Designing a minibinder against L-rhamnose 1-epimerase

The binder covers a surface of L-rhamnose 1-epimerase made of helices, neighbouring loops and a pocket lined with aromatic and aliphatic side chains.

Target sequence: MRRVAQVIGLRPGKAAEYRELHRAVPGPVLDRLRRSHIANYSIHLLGDRLFSYFEYHGEDLAADLALMADDPATQEWWRLTAPCQRPVDEAGPGAWWASGEQVFLME

Starting binder, 88 residues: NEFEELLKKVRELLEKIKKEEISEEMKEELRELVKEYKEIMDGYLEKNDWYDPPIDDFMLIVGVEAAIVIAAKKLGIKVDVEFNYPNF

The predicted pose of the binder on its target:
């Protein structure tokens, strides 16, 4: 099992829209996440940043995330969420969410 | 556009992988496609703002990266392309 924590910026004026979108996430989007072995997925908003956390129970995270990109319901969802988001400099060129290094764990 | 042409090439390789035994030629083909992707993406980033990309560009580039990752997995090779879009 892998613990994944990521950060992305929230574009100015998009906080209300982003919150509204997540009040009723489409069932097929949630089903695709579950089929990619993602659990306990949360997104926290603070200031102009979004912090995500999820637990991955599969064998190949990159492959399972790539399968999400082939899912039509997920594609439609990303067309709504991506315009609200802005990558942080720490993500690097061509990246979207920036991954954090786990520096502490207490079970 | 160059990403559309590249996506078509990767999808054609994926069809070969489904229908044929995996070969060293297929692995080399993917490595060449990854080099092509890197060149096209470097050019794109020099001319465009990745902080606010047009949504069609975003979805197309994400699609290319995903197809490459899937192909690399099926071929059992490592490529210098990461997919970090757990966007919700």

All structures and outcomes here are computed rather than measured. Each design is made from, and compared with, the best so far, called the reference. Substitutions are always in the binder.

Problem 1. After Y51K and N87L, how well does this binder bind?

Solution. Better, by prediction, so this design becomes the reference. In the loop before the binder's third helix, Lys51 turns tyrosine's hydrogen bond with target Asp89 into a salt bridge. In the binder's tail, Leu87 trades asparagine's hydrogen bonds for hydrophobic contact with target Tyr41, Phe54, Leu65 and Met68. Either could explain the gain.

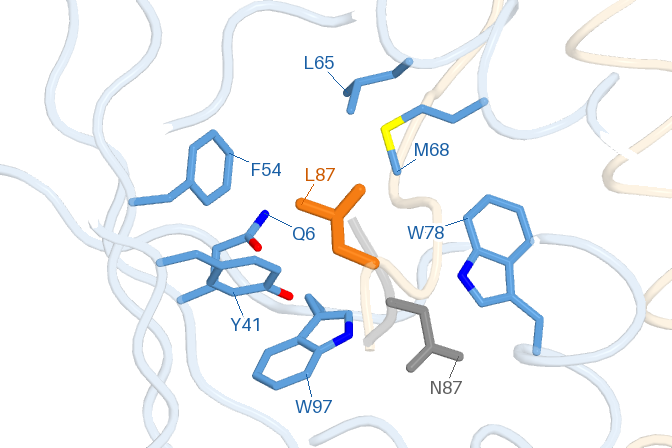
N87L near target Tyr41, Phe54 and Leu65, with the old side chain gray, the new orange and target residues blue. Throughout, dashed lines are the polar contacts of just the one model drawn; the text counts only contacts that most of the models share.

Problem 2. What happens to affinity when F83W and L87F are introduced?

Solution. Predicted affinity holds steady, and the reference stays. Binder Trp83 reaches target Ala66, where phenylalanine had no lasting contact. Binder Phe87 leaves leucine's partners for target Trp97 and a backbone hydrogen bond to Trp78.

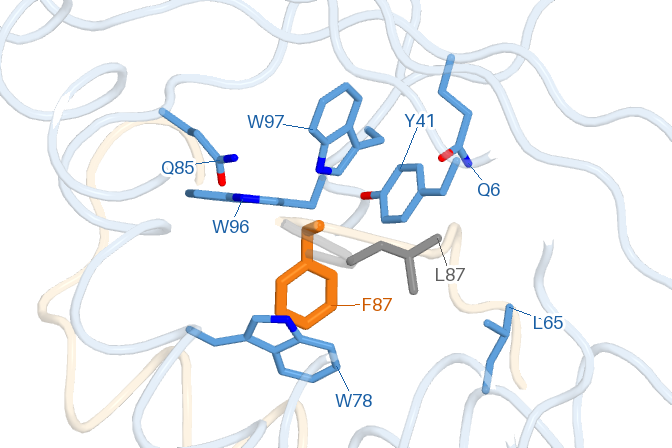
L87F near target Trp78 and Trp97.

Problem 3. Claim: the design with N84A and F88W binds better than the reference. Agree or disagree?

Solution. Disagree; it is predicted to be about equal and is not kept. Binder Ala84 loses contact with target Ala95. Binder Trp88, like phenylalanine, occupies the pocket of target Val29, Leu33, Tyr41 and Trp77.

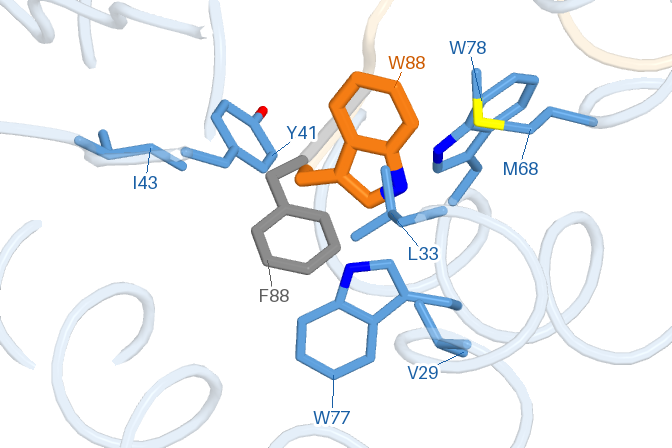
F88W near target Val29, Leu33 and Trp77.

Problem 4. If the binder carried K51V and V69Y, would binding get stronger?

Solution. No, it is predicted to weaken greatly. Short, uncharged Val51 loses the salt bridge to target Asp89 and the hydrogen bond to Pro87. On the binder's third helix, Tyr69 keeps valine's partners, so position 51 is the likelier cause.

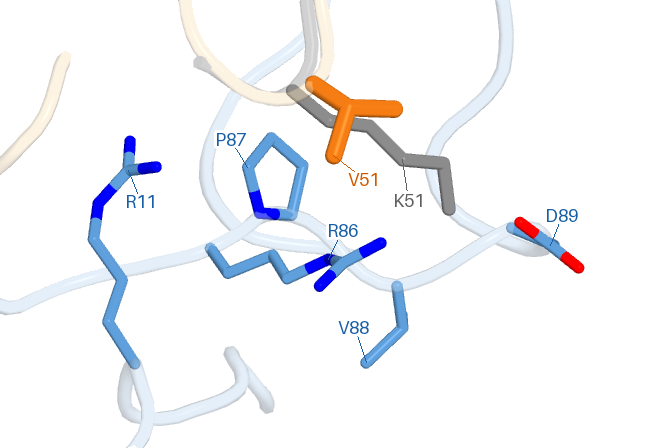
K51V near target Pro87 and Asp89.

Problem 5. Does L87F alone help or hurt?

Solution. Neither, in the model, so leucine stays. Both side chains touch target Phe54, Leu65 and Met68, and the ring apparently offers no net advantage.

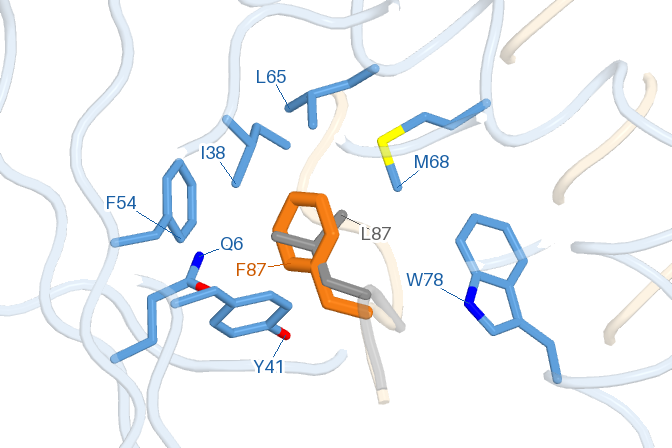
L87F near target Phe54, Leu65 and Met68.

Problem 6. After P86K and F88M, how well does this binder bind?

Solution. About as well as before, by prediction, and the reference stands. Binder Lys86 retains proline's backbone hydrogen bond to target Trp78. Flexible, hydrophobic Met88 preserves much of phenylalanine's contact, including target His22, Val25 and Trp77.

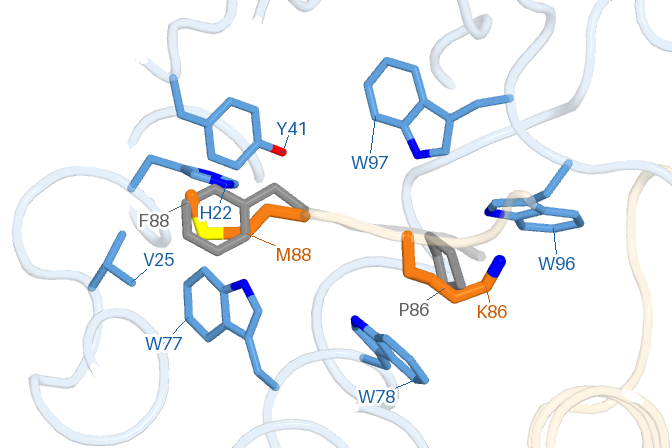
F88M and P86K near target His22, Trp77 and Trp78.

Problem 7. What happens to affinity with N84M and F88Y?

Solution. Computed affinity holds steady, and neither is kept. Binder Met84 only grazes the target loop around Ala95, while Tyr88 still meets target Val29, Leu33 and Trp77. This pocket seems to accept various large side chains.

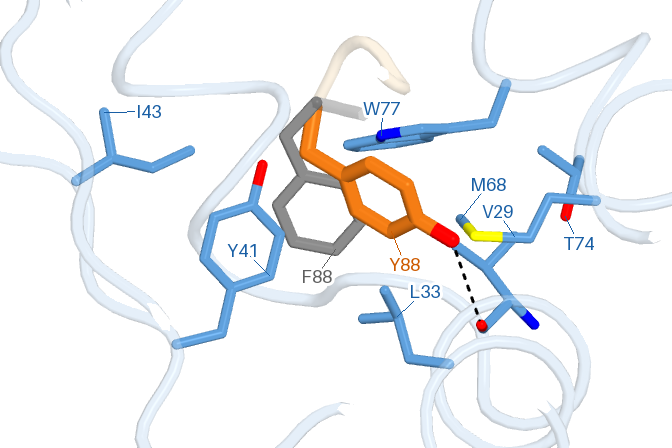
F88Y near target Val29, Leu33 and Trp77.

Problem 8. Claim: K51V with I55R improves on the reference. Agree or disagree?

Solution. Disagree; predicted binding is far worse. Binder Val51 again forfeits the salt bridge. On the third helix, Arg55 loses isoleucine's contact with target Pro83 and puts positive charge beside target Arg79. Both may contribute.

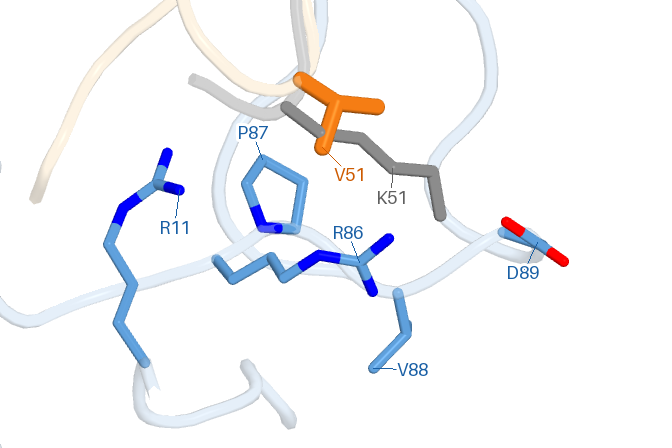
K51V near target Arg86, Pro87 and Asp89.

Problem 9. Would L45Q and P86W strengthen binding?

Solution. No, it is expected to weaken. On the binder's second helix, Gln45 gives up leucine's contacts with target Pro93 and Gly94, and binder Trp50 loses its hydrogen bonds to that loop. Binder Trp86 leaves target Trp78 to reach Leu33, Tyr41 and Phe54. The loosened loop, the added bulk or both could be responsible.

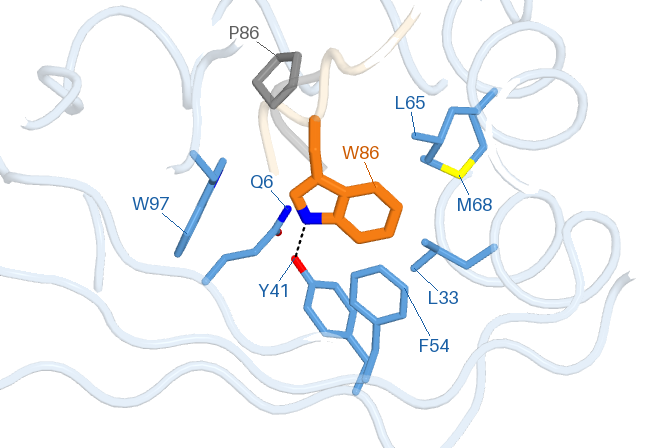
P86W near target Leu33, Tyr41 and Phe54.

Problem 10. Does P86N help or hurt?

Solution. It helps predicted binding and joins the reference. Binder Asn86 exchanges proline's contacts with target Trp78 for a hydrogen bond to Tyr41 and a backbone bond to Trp97. Tryptophan makes these bonds too, so the benefit may lie in forming them with little bulk.

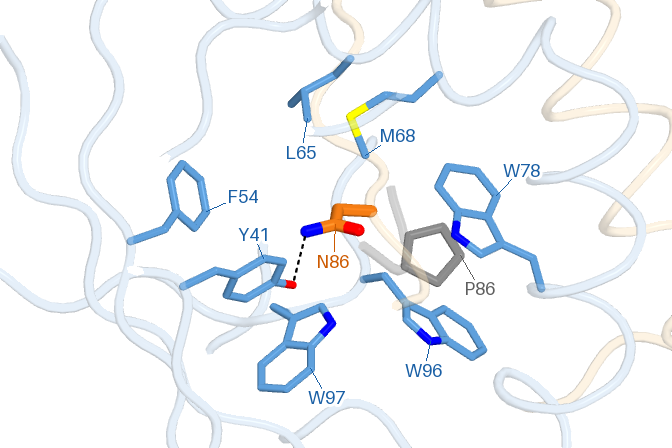
P86N near target Tyr41, Trp78 and Trp97.

Problem 11. After M41F and L87S, how well does this binder bind?

Solution. Better, in the model, and both are carried forward. In the Asn86 design, binder Leu87 has moved beside target Trp78, Ala82 and Trp96. Serine adds hydrogen bonds there to target Gln85, Trp96 and the Ala82 backbone, suggesting that a small hydroxyl group suits the site. On the second helix, Phe41 reaches target Gly94, where methionine had no steady contact, so either substitution may contribute.

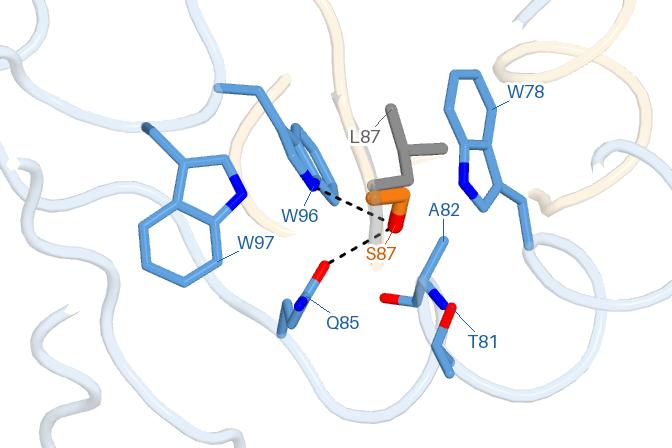
L87S near target Ala82, Gln85 and Trp96.

Problem 12. What happens to affinity with V34A and Y85F?

Solution. Predicted affinity holds steady, and the reference stays. Binder position 34 has no lasting target contact either way. Binder Phe85 still lies against target Gly94, Ala95 and Trp96, so tyrosine's hydrogen bond to Gly94 appears dispensable.

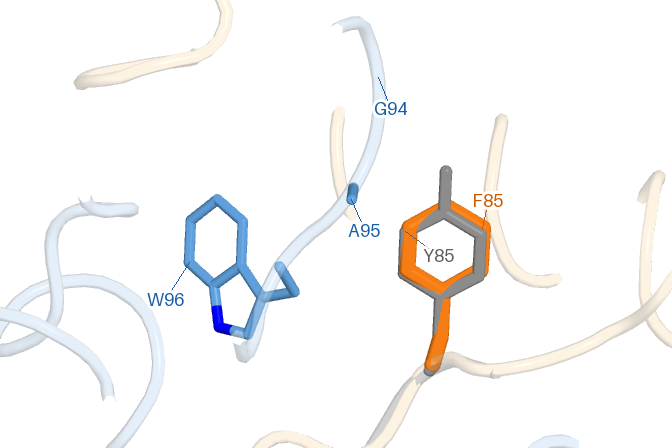
Y85F near target Gly94, Ala95 and Trp96.

Problem 13. Claim: P53V with A66W makes a better binder. Agree or disagree?

Solution. Disagree; modelled binding is far worse. Binder Val53 keeps proline's contact with target Trp96, and Trp66, on the third helix, extends beyond target Ala66 to Ala69 and Asp70. Binder Trp50 and Lys51 lose hydrogen bonds to the target backbone, perhaps because the added bulk or the missing proline disturbs their loop.

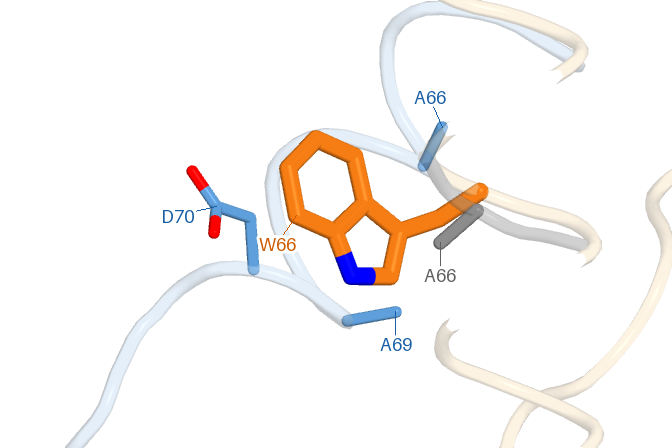
A66W near target Ala66, Ala69 and Asp70.

Problem 14. Would M59R and A66R strengthen binding?

Solution. No, it is predicted to weaken sharply. Binder Arg59 abandons methionine's place against target Gln75, Trp78 and Arg79 for a salt bridge with Asp70, while binder Arg66 moves to target Ala62 and Ala63. The whole binder shifts, suggesting that this helix face cannot seat both long, charged side chains.

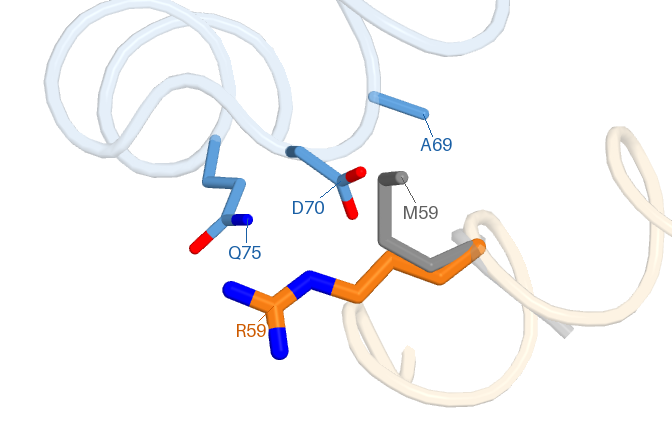
M59R near target Asp70 and Gln75, with the old binder laid onto the new pose.

Problem 15. Do N86W and S87I help or hurt?

Solution. They hurt predicted binding badly. Binder Trp86 keeps asparagine's hydrogen bonds and adds broad hydrophobic contact, but Ile87 loses serine's bonds to target Thr81, Ala82, Gln85 and Trp96. That loss, or crowding by tryptophan, may outweigh the extra contact.

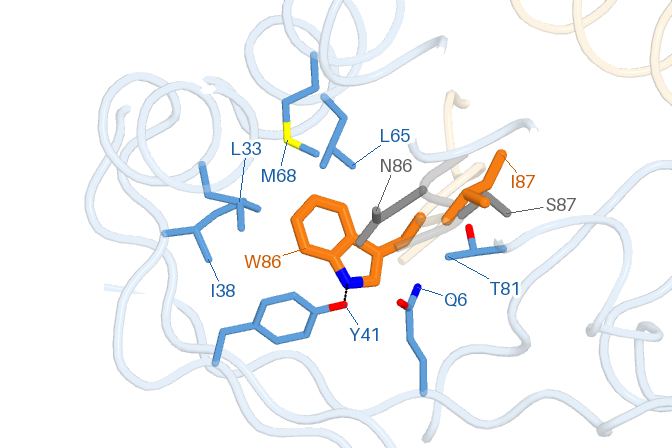
N86W and S87I near target Tyr41, Met68 and Thr81.

Problem 16. After K51Y and S87N, how well does this binder bind?

Solution. Far less well, by prediction. Both restore starting residues. Binder Tyr51 reduces the salt bridge with target Asp89 to a hydrogen bond, and Asn87, though polar, does not reproduce serine's network. Their effects cannot be separated.

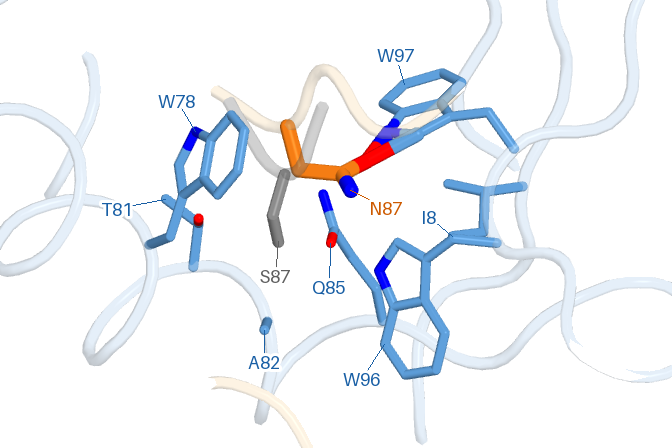
S87N near target Ala82, Gln85 and Trp96.

The best design comes from Problem 11. It carries M41F, Y51K, P86N and N87S, and is predicted to bind far better than the start, with a confidently modelled interface.

Final binder: NEFEELLKKVRELLEKIKKEEISEEMKEELRELVKEYKEIFDGYLEKNDWKDPPIDDFMLIVGVEAAIVIAAKKLGIKVDVEFNYNSF

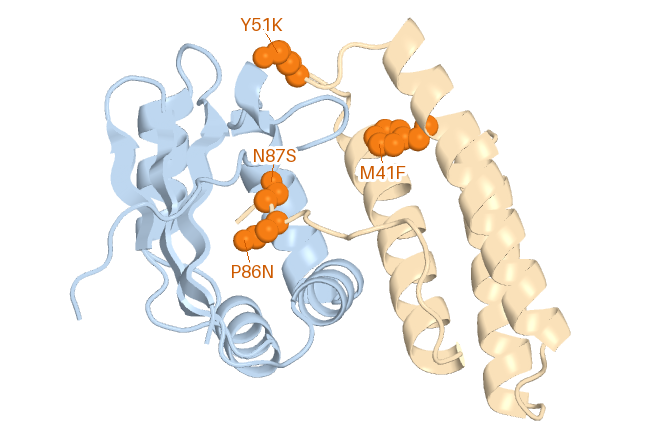
The final complex, with the target pale blue, the binder pale orange and side chains that differ from the start as orange spheres.

The predictions favor a binder tail with compact hydrogen-bonding residues, Asn86 and Ser87, followed by a large, mostly nonpolar side chain at 88 for the pocket around target Trp77. They also favor Lys51 opposite target Asp89, and hydrophobic or aromatic residues at 41, 45, 50 and 85 against the target loop around Gly94. Of the retained substitutions, only P86N is tested alone.

On the binder's third helix, the favored design keeps nonpolar Ile55 and Met59 and a small Ala66. Judging from paired substitutions, the things to avoid are arginine at those positions, tryptophan at 66 or 86, and giving up the polar contacts of Lys51 or Ser87.